The chemical problem at this site is one of mixed surfaces: a binder has to deal with aromatic and aliphatic side chains, charged residues scattered among them, and a loop at the very start of the chain. The target is a HypC/HybG/HupF family hydrogenase formation chaperone from Alphaproteobacteria, and the binder is a 91-residue helical minibinder.

Target sequence: MCIAVPAEVVSSDGMTALVDVYGDRFRVDLTMMSEQVAPGDFLAVQARRFAVTKIAREEAEAARAFFEDIFPELAARVRGAGIEPAP

Starting binder: SKEAIVEEQHEKVLEVLRNSPDDVELISRRADEFLEAAKKNGVTAKELKELAKIFMQRLKDEGESFEIPMRMLTILFELFKALKAAEAAAQ

Computed backbone of the complex, before any changes:
């Protein structure tokens, strides 16, 4: 099965993007992507290194709902997480 | 028991996430094995989700870094979707 973490784009320079997963931020490689990304987009990320494709907002929201049902502390991280653009 | 099988599979996936976090193929194989064990033992999507809550609380109590629980949740979400699809197909 394909295991891909949904990550929200904070910023992008066209070749990499800074993404956020519940306040955990890391850079991913966009060279496998066939389309541009923008802040607020959701990406499927493998191995914390490669963005594979955009995820529909509905799918990302379903994943977040599942995560927060199982691990309620995540809801507090989403509401209290300060997301600042990175260069 | 269903609980024992699911707990064993959680631990196998956790071991891979800890020891080989960048090995996408190995992680995928362990997740597939988990799904097949769950199906073979009649574990429903609802039961998987309930047992996952217990396992995730244990990971939190052990002080795991945020990344390990997040990757486990992602795997569990894919398993949950697969079990729901299998249940729908069996109607």
């Amino acid at each position: 099965m394909c295991i891909a973490v949904p990550a929200e784009v904070v910023s992008s320079d066209g070749m990499t993007a800074l993404v956020d997963v519940y306040g955990d931020r890391f850079r991913v490689d966009l060279t496998m992507m066939s389309e541009q990304v923008a802040p607020g987009d959701f990406l499927a990320v493998q191995a914390r290194r490669f963005a594979v494709t955009k995820i529909a907002r509905e799918e990302a929201e379903a994943a977040r709902a599942f995560f927060e049902d199982i691990f309620p502390e995540l809801a507090a991280r989403v509401r209290g997480a300060g997301i600042e653009p990175a260069p | 028991s269903k609980e024992a099988i699911v707990e064993e599979q959680h631990e196998k996936v956790l071991e891979v996430l800890r020891n080989s976090p960048d090995d996408v193929e190995l992680i995928s194989r362990r997740a597939d094995e988990f799904l097949e064990a769950a199906k073979k033992n009649g574990v429903t999507a609802k039961e998987l989700k309930e047992l996952a809550k217990i396992f995730m609380q244990r990971l939190k109590d052990e002080g795991e870094s945020f990344e390990i629980p997040m990757r486990m949740l992602t795997i569990l979400f894919e398993l949950f979707k697969a079990l729901k699809a299998a249940e729908a197909a069996a109607q």

Every structure and binding effect here comes from computation, not experiment. Each step mutates the best design so far.

## Step 1: V24→F

For the binder carrying V24→F, predicted association with the target is on par with the starting design. On helix 2, valine only grazes target Q46 and A47. The larger ring rests against A47, but to no clear benefit, so valine stays.

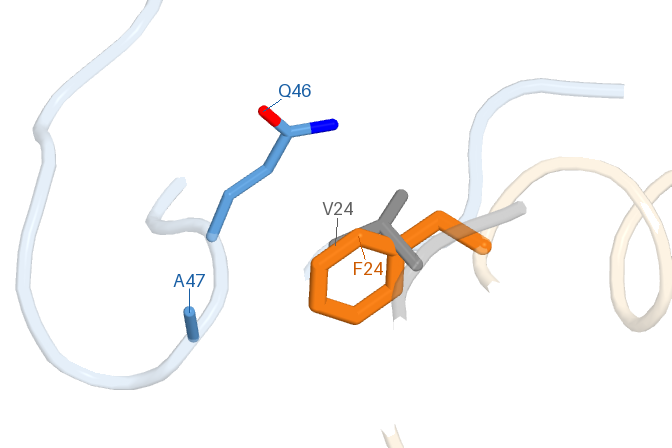
V24→F beside target Q46 and A47, with the old side chain gray, the new one orange and the target's residues blue. Only one of the repeated predictions is pictured each time, with dashes for its possible hydrogen bonds; the discussion ignores those that don't recur across predictions.

## Step 2: K60→H

With K60→H, the modelled hold on the target is essentially unchanged. This helix 3 lysine lies against target F71 and forms a salt bridge with E73. Histidine keeps only the F71 contact, and binder T74 leaves target V5. The bridge seems dispensable here, though the mutation is not kept.

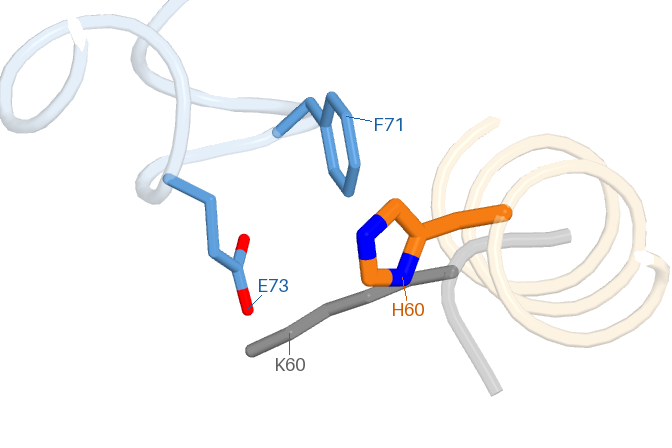
K60→H with target F71 and E73.

## Step 3: Q57→S

In terms of predicted binding, Q57→S leaves the binder level with the best design so far. Neither side chain makes lasting contact with the target from this spot on helix 3, which probably explains the tie. Glutamine stays.

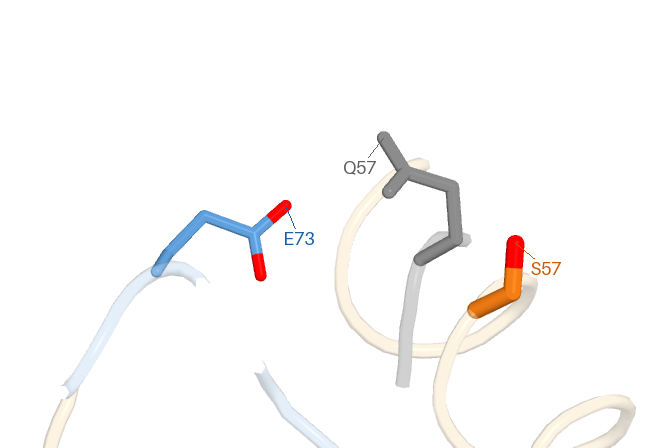
Q57→S with target E73.

## Step 4: A52→I and F77→E

Looking at A52→I with F77→E, the computed binding verdict is strongly unfavorable. Binder A52 on helix 3 touches target I70, while F77 on helix 4 nestles among target A62, A63, F66 and F67. The variant cannot be placed reliably and is dropped. Burying a carboxylate in that nonpolar patch is a likely cost, but the bulkier isoleucine could also contribute.

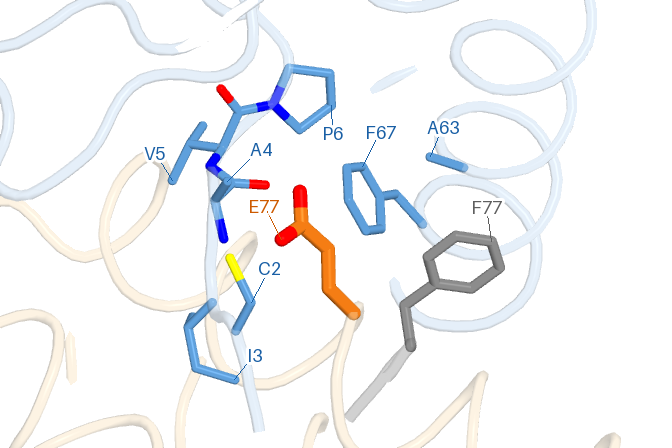
F77→E, overlaid on the earlier design's pose, with target C2, I3, A4, V5, P6, A63 and F67.

## Step 5: K53→R and E67→D

When you put K53→R and E67→D into the binder, predicted affinity rises. On helix 3, arginine preserves the salt bridge to target D69 and the contact with I70, and adds a hydrogen bond to the D69 backbone. On helix 4, the shorter aspartate still pairs with target R48. Binder M56 also gains target F71, and binder F66 gains target V21. Arginine's extra hydrogen-bond donors may help, but the effects cannot be separated. Both mutations carry forward.

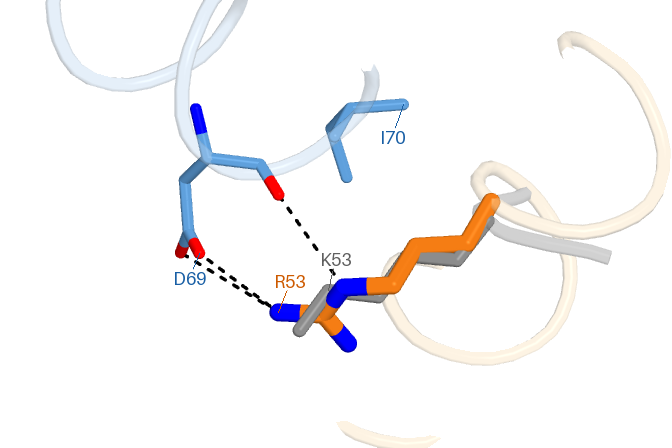
K53→R with target D69 and I70.

## Step 6: L35→M and R71→F

Here's the takeaway for L35→M with R71→F: predicted binding deteriorates sharply. Binder L35 on helix 2 sits against target M1, and R71 on helix 4 skims target I3, V5 and A47. No trustworthy complex emerges for the variant, so the contacts cannot tell us which mutation hurts. Neither is kept.

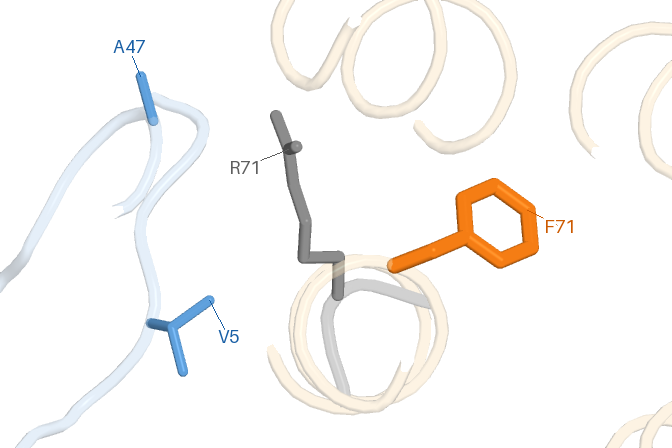
R71→F with target V5 and A47.

## Step 7: F80→L

For the binder carrying F80→L, modelled association is disfavored relative to the best design so far. Leucine on helix 4 still meets target F66, and binder E78 picks up target I3. However, binder K49 loses its packing against target F66 and D69, and binder M56 loses target F71. The phenyl ring may support the neighboring contacts better, and it stays.

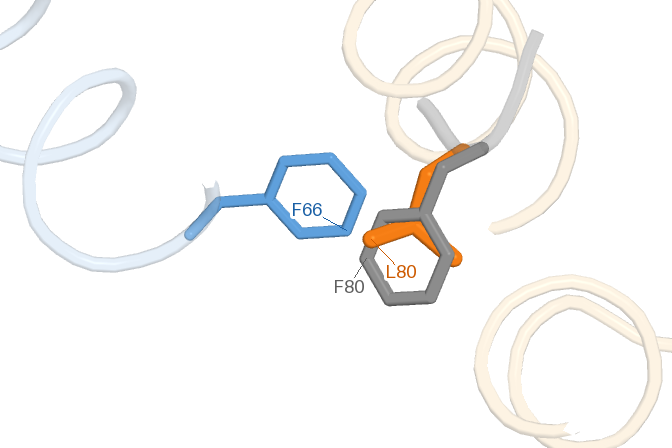
F80→L with target F66.

## Step 8: D32→L

With D32→L, the predicted hold on the target loosens greatly. The helix 2 aspartate hydrogen-bonds to the backbone of target M1, which a leucine side chain cannot do. That is a plausible cause, although the variant's placement is too uncertain to check. Aspartate stays.

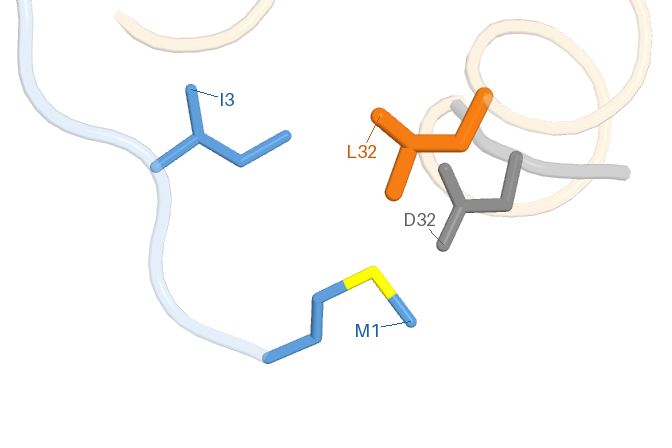
D32→L with target M1 and I3.

## Step 9: R71→Q

In terms of binding, R71→Q is predicted to make the binder superior to the best design so far. Arginine brushes target I3, V5 and A47, while glutamine brushes only V5. No new contact explains the gain; perhaps a smaller, neutral side chain is easier to accommodate beside these nonpolar residues. Glutamine carries forward.

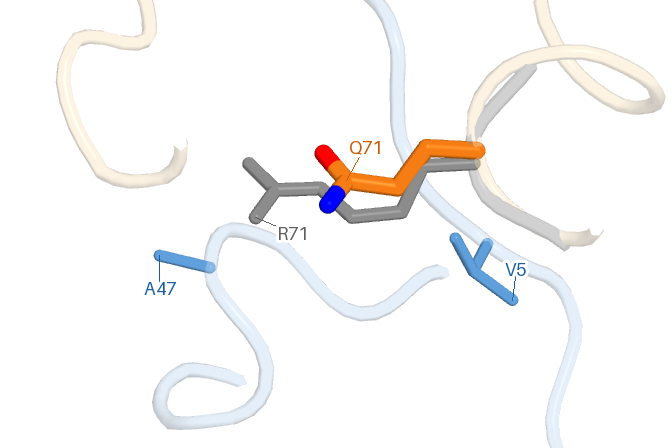
R71→Q with target V5 and A47.

## Step 10: D32→L in the Q71 background

Looking at D32→L in this updated binder, the computed verdict is strongly unfavorable. Leucine touches target M1, but the backbone hydrogen bond is gone. Binder A31 and L35 both lose M1, and A31 also loses target I3. The polar bond seems to help position the target's N-terminus, and aspartate is retained.

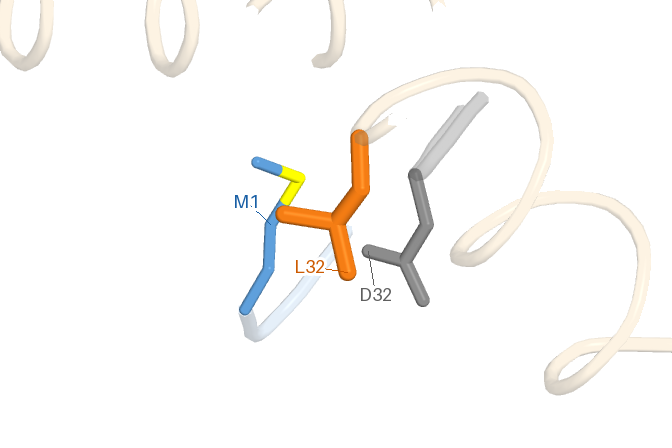
D32→L with target M1.

## Step 11: D32→I and F80→W

When you put in D32→I and F80→W, expected affinity falls steeply. Isoleucine finds no stable partner, while tryptophan keeps the contact with target F66. New contacts form elsewhere with target F71 and A4, but binder S28 and A31 let go of target M1, and binder V24 of target Q46. This resembles the N-terminal disruption under D32→L, though tryptophan may share the blame. Both are discarded.

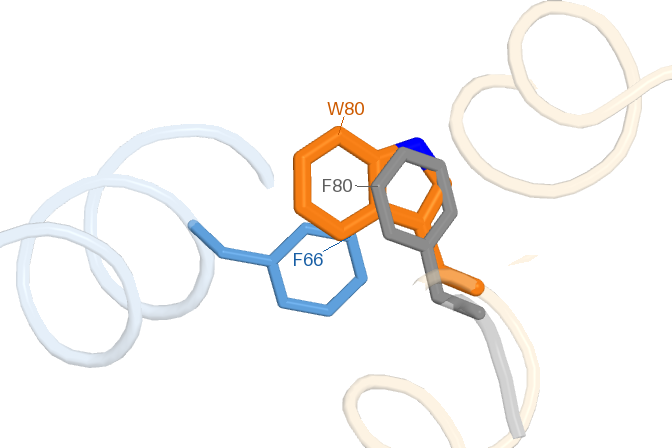
F80→W with target F66.

## Step 12: R53→L and K81→F

The takeaway for R53→L with K81→F is that modelled binding deteriorates badly. Leucine still touches target I70 but gives up the salt bridge and hydrogen bond to D69. On helix 4, phenylalanine forfeits lysine's bridge to target E59 and gains nothing lasting. Leaving those acids with fewer partners probably matters, in unknown proportions. The pair is dropped.

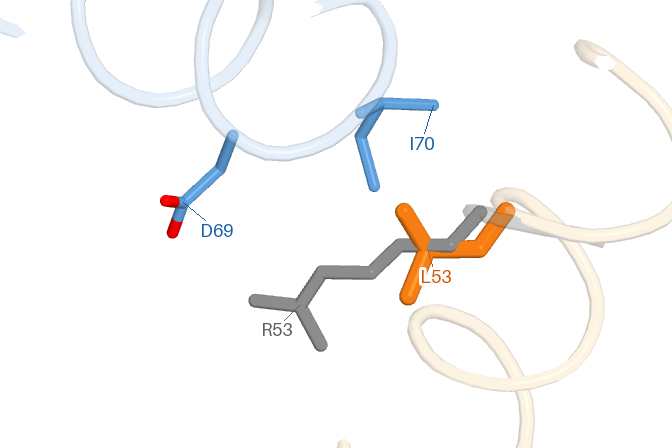
R53→L with target D69 and I70.

## Step 13: S28→I

For the binder carrying S28→I, predicted association is less favorable than for the best design so far. This helix 2 position trades a hydrogen bond to the backbone of target M1 for contact with I3. Binder D32 loses its own bond to M1, and binder V24 and A31 lose target Q46 and I3, respectively. Nonpolar bulk appears a poor substitute, so serine stays.

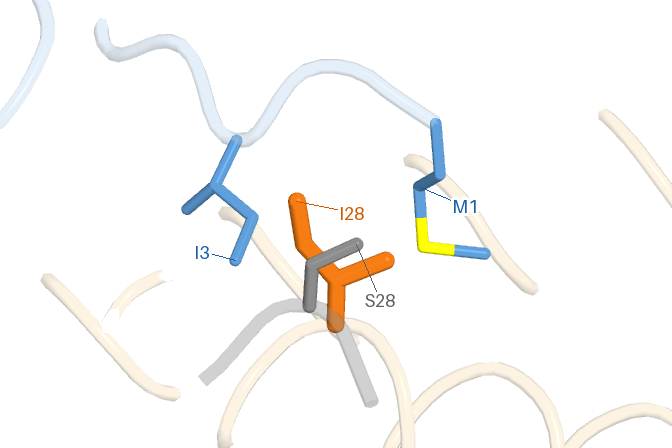
S28→I with target M1 and I3.

## Step 14: L73→R

With L73→R, the computed hold on the target becomes far looser. Both side chains reach from helix 4 to target F67, I70 and F71, but arginine brings a charge into that oily cluster, presumably at a high desolvation cost. Binder F66 also loses target V21 and Y22, and binder M70 loses target F67. Leucine stays.

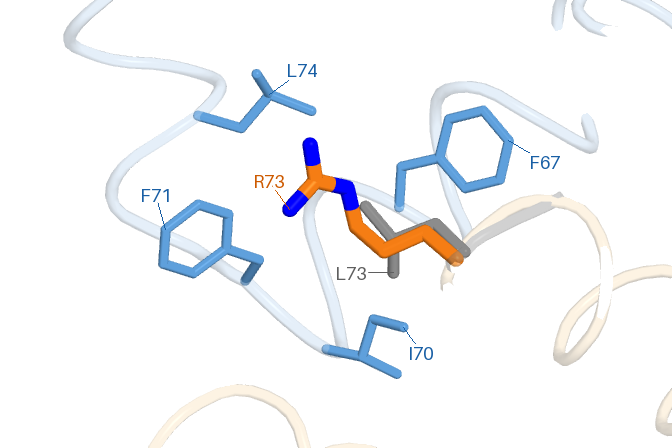
L73→R with target F67, I70, F71 and L74.

## Step 15: E78→Q and L79→R

In terms of predicted binding, E78→Q with L79→R makes the binder far inferior to the best design so far. On helix 4, E78 only skirts target M1, C2 and I3, whereas L79 leans on M1. The variant has no dependable docking geometry and is dropped. A charge beside that methionine is a reasonable suspect, but neither mutation is tested alone.

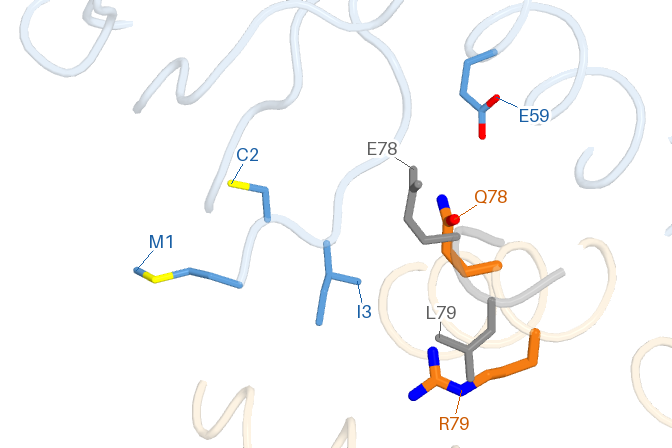
E78→Q and L79→R with target M1, C2, I3 and E59.

## Step 16: F66→Y

Looking at binder F66→Y, the modelled verdict is heavily unfavorable. This helix 4 ring spans target V21, Y22, D24, L74 and R77, and tyrosine retains only L74 and R77. The bond from binder D32 to target M1 also goes, amid other shifts around the target's N-terminus. The added hydroxyl may fit poorly enough to displace the binder, and phenylalanine stays.

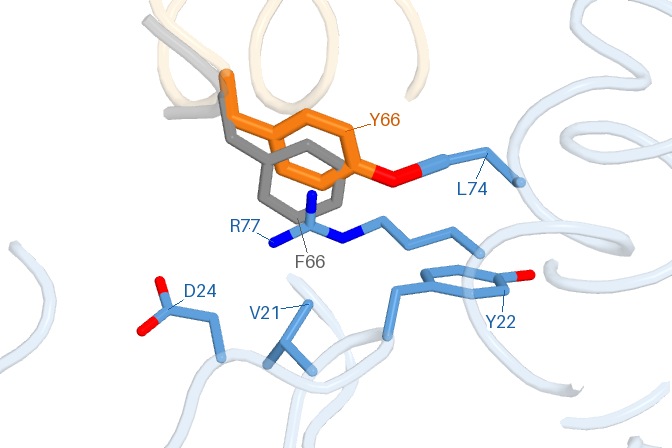
F66→Y with target V21, Y22, D24, L74 and R77.

## Step 17: V24→F in the R53, D67, Q71 background

When you put V24→F into the current binder, predicted affinity rises. Valine by now rests against target Q46, and phenylalanine covers both Q46 and A47, although binder A31 loses target I3. The same mutation is neutral in step 1, so the intervening changes may position the ring more usefully. It carries forward.

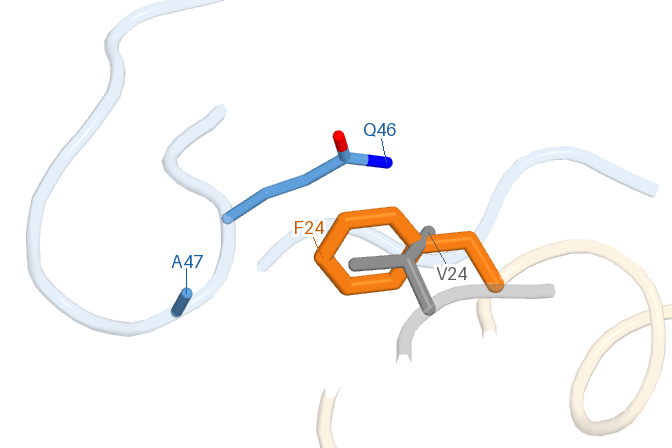
V24→F with target Q46 and A47.

## Step 18: K60→H and A82→V

Here's the takeaway for K60→H with A82→V: computed binding deteriorates severely. Binder K60 engages target F71 and E73, while A82 on helix 4 has no consistent target contact. The variant yields no reliable placement and is dropped. Histidine alone is neutral in step 2, so valine, the combination or the changed background could be responsible; the contacts do not settle it.

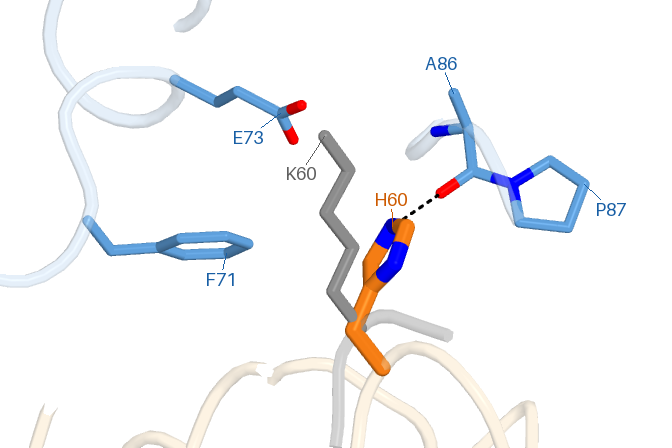
K60→H with target F71, E73, A86 and P87.

## The best design and what this target wants

The overall best comes from step 17 and carries V24→F, K53→R, E67→D and R71→Q. Its complex is modelled with confidence, and its predicted binding is far better than the starting design's.

Final binder: SKEAIVEEQHEKVLEVLRNSPDDFELISRRADEFLEAAKKNGVTAKELKELARIFMQRLKDEGESFDIPMQMLTILFELFKALKAAEAAAQ

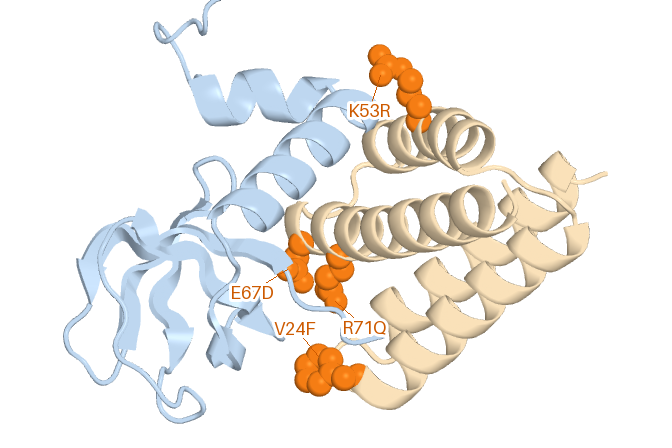
The whole final complex, with the target pale blue, the binder pale orange and side chains that differ from the start as orange spheres.

The predictions favor a nonpolar face on helix 4. Binder F66, M70, L73, F77 and F80 cover target V21, Y22 and the hydrophobic residues from A62 to L74. Phenylalanine is preferred over tyrosine at binder position 66 and over leucine at 80.

Around target M1, they favor small hydrogen-bonding side chains at binder S28 and D32, with A31, L35 and L79 supplying nonpolar contact. The D32 bond is not evident in the final model, but every variant replacing that aspartate fares much worse. At the edges, they favor binder F24 in the final background, Q71, the R53 and D67 pair facing target D69 and R48, and probably K81 opposite target E59.

By these predictions, the things to avoid are charges in the hydrophobic center, a hydroxyl on the binder's F66 ring, and greasy replacements for the side chains that bond to the target's N-terminal backbone or pair with its D69 and E59.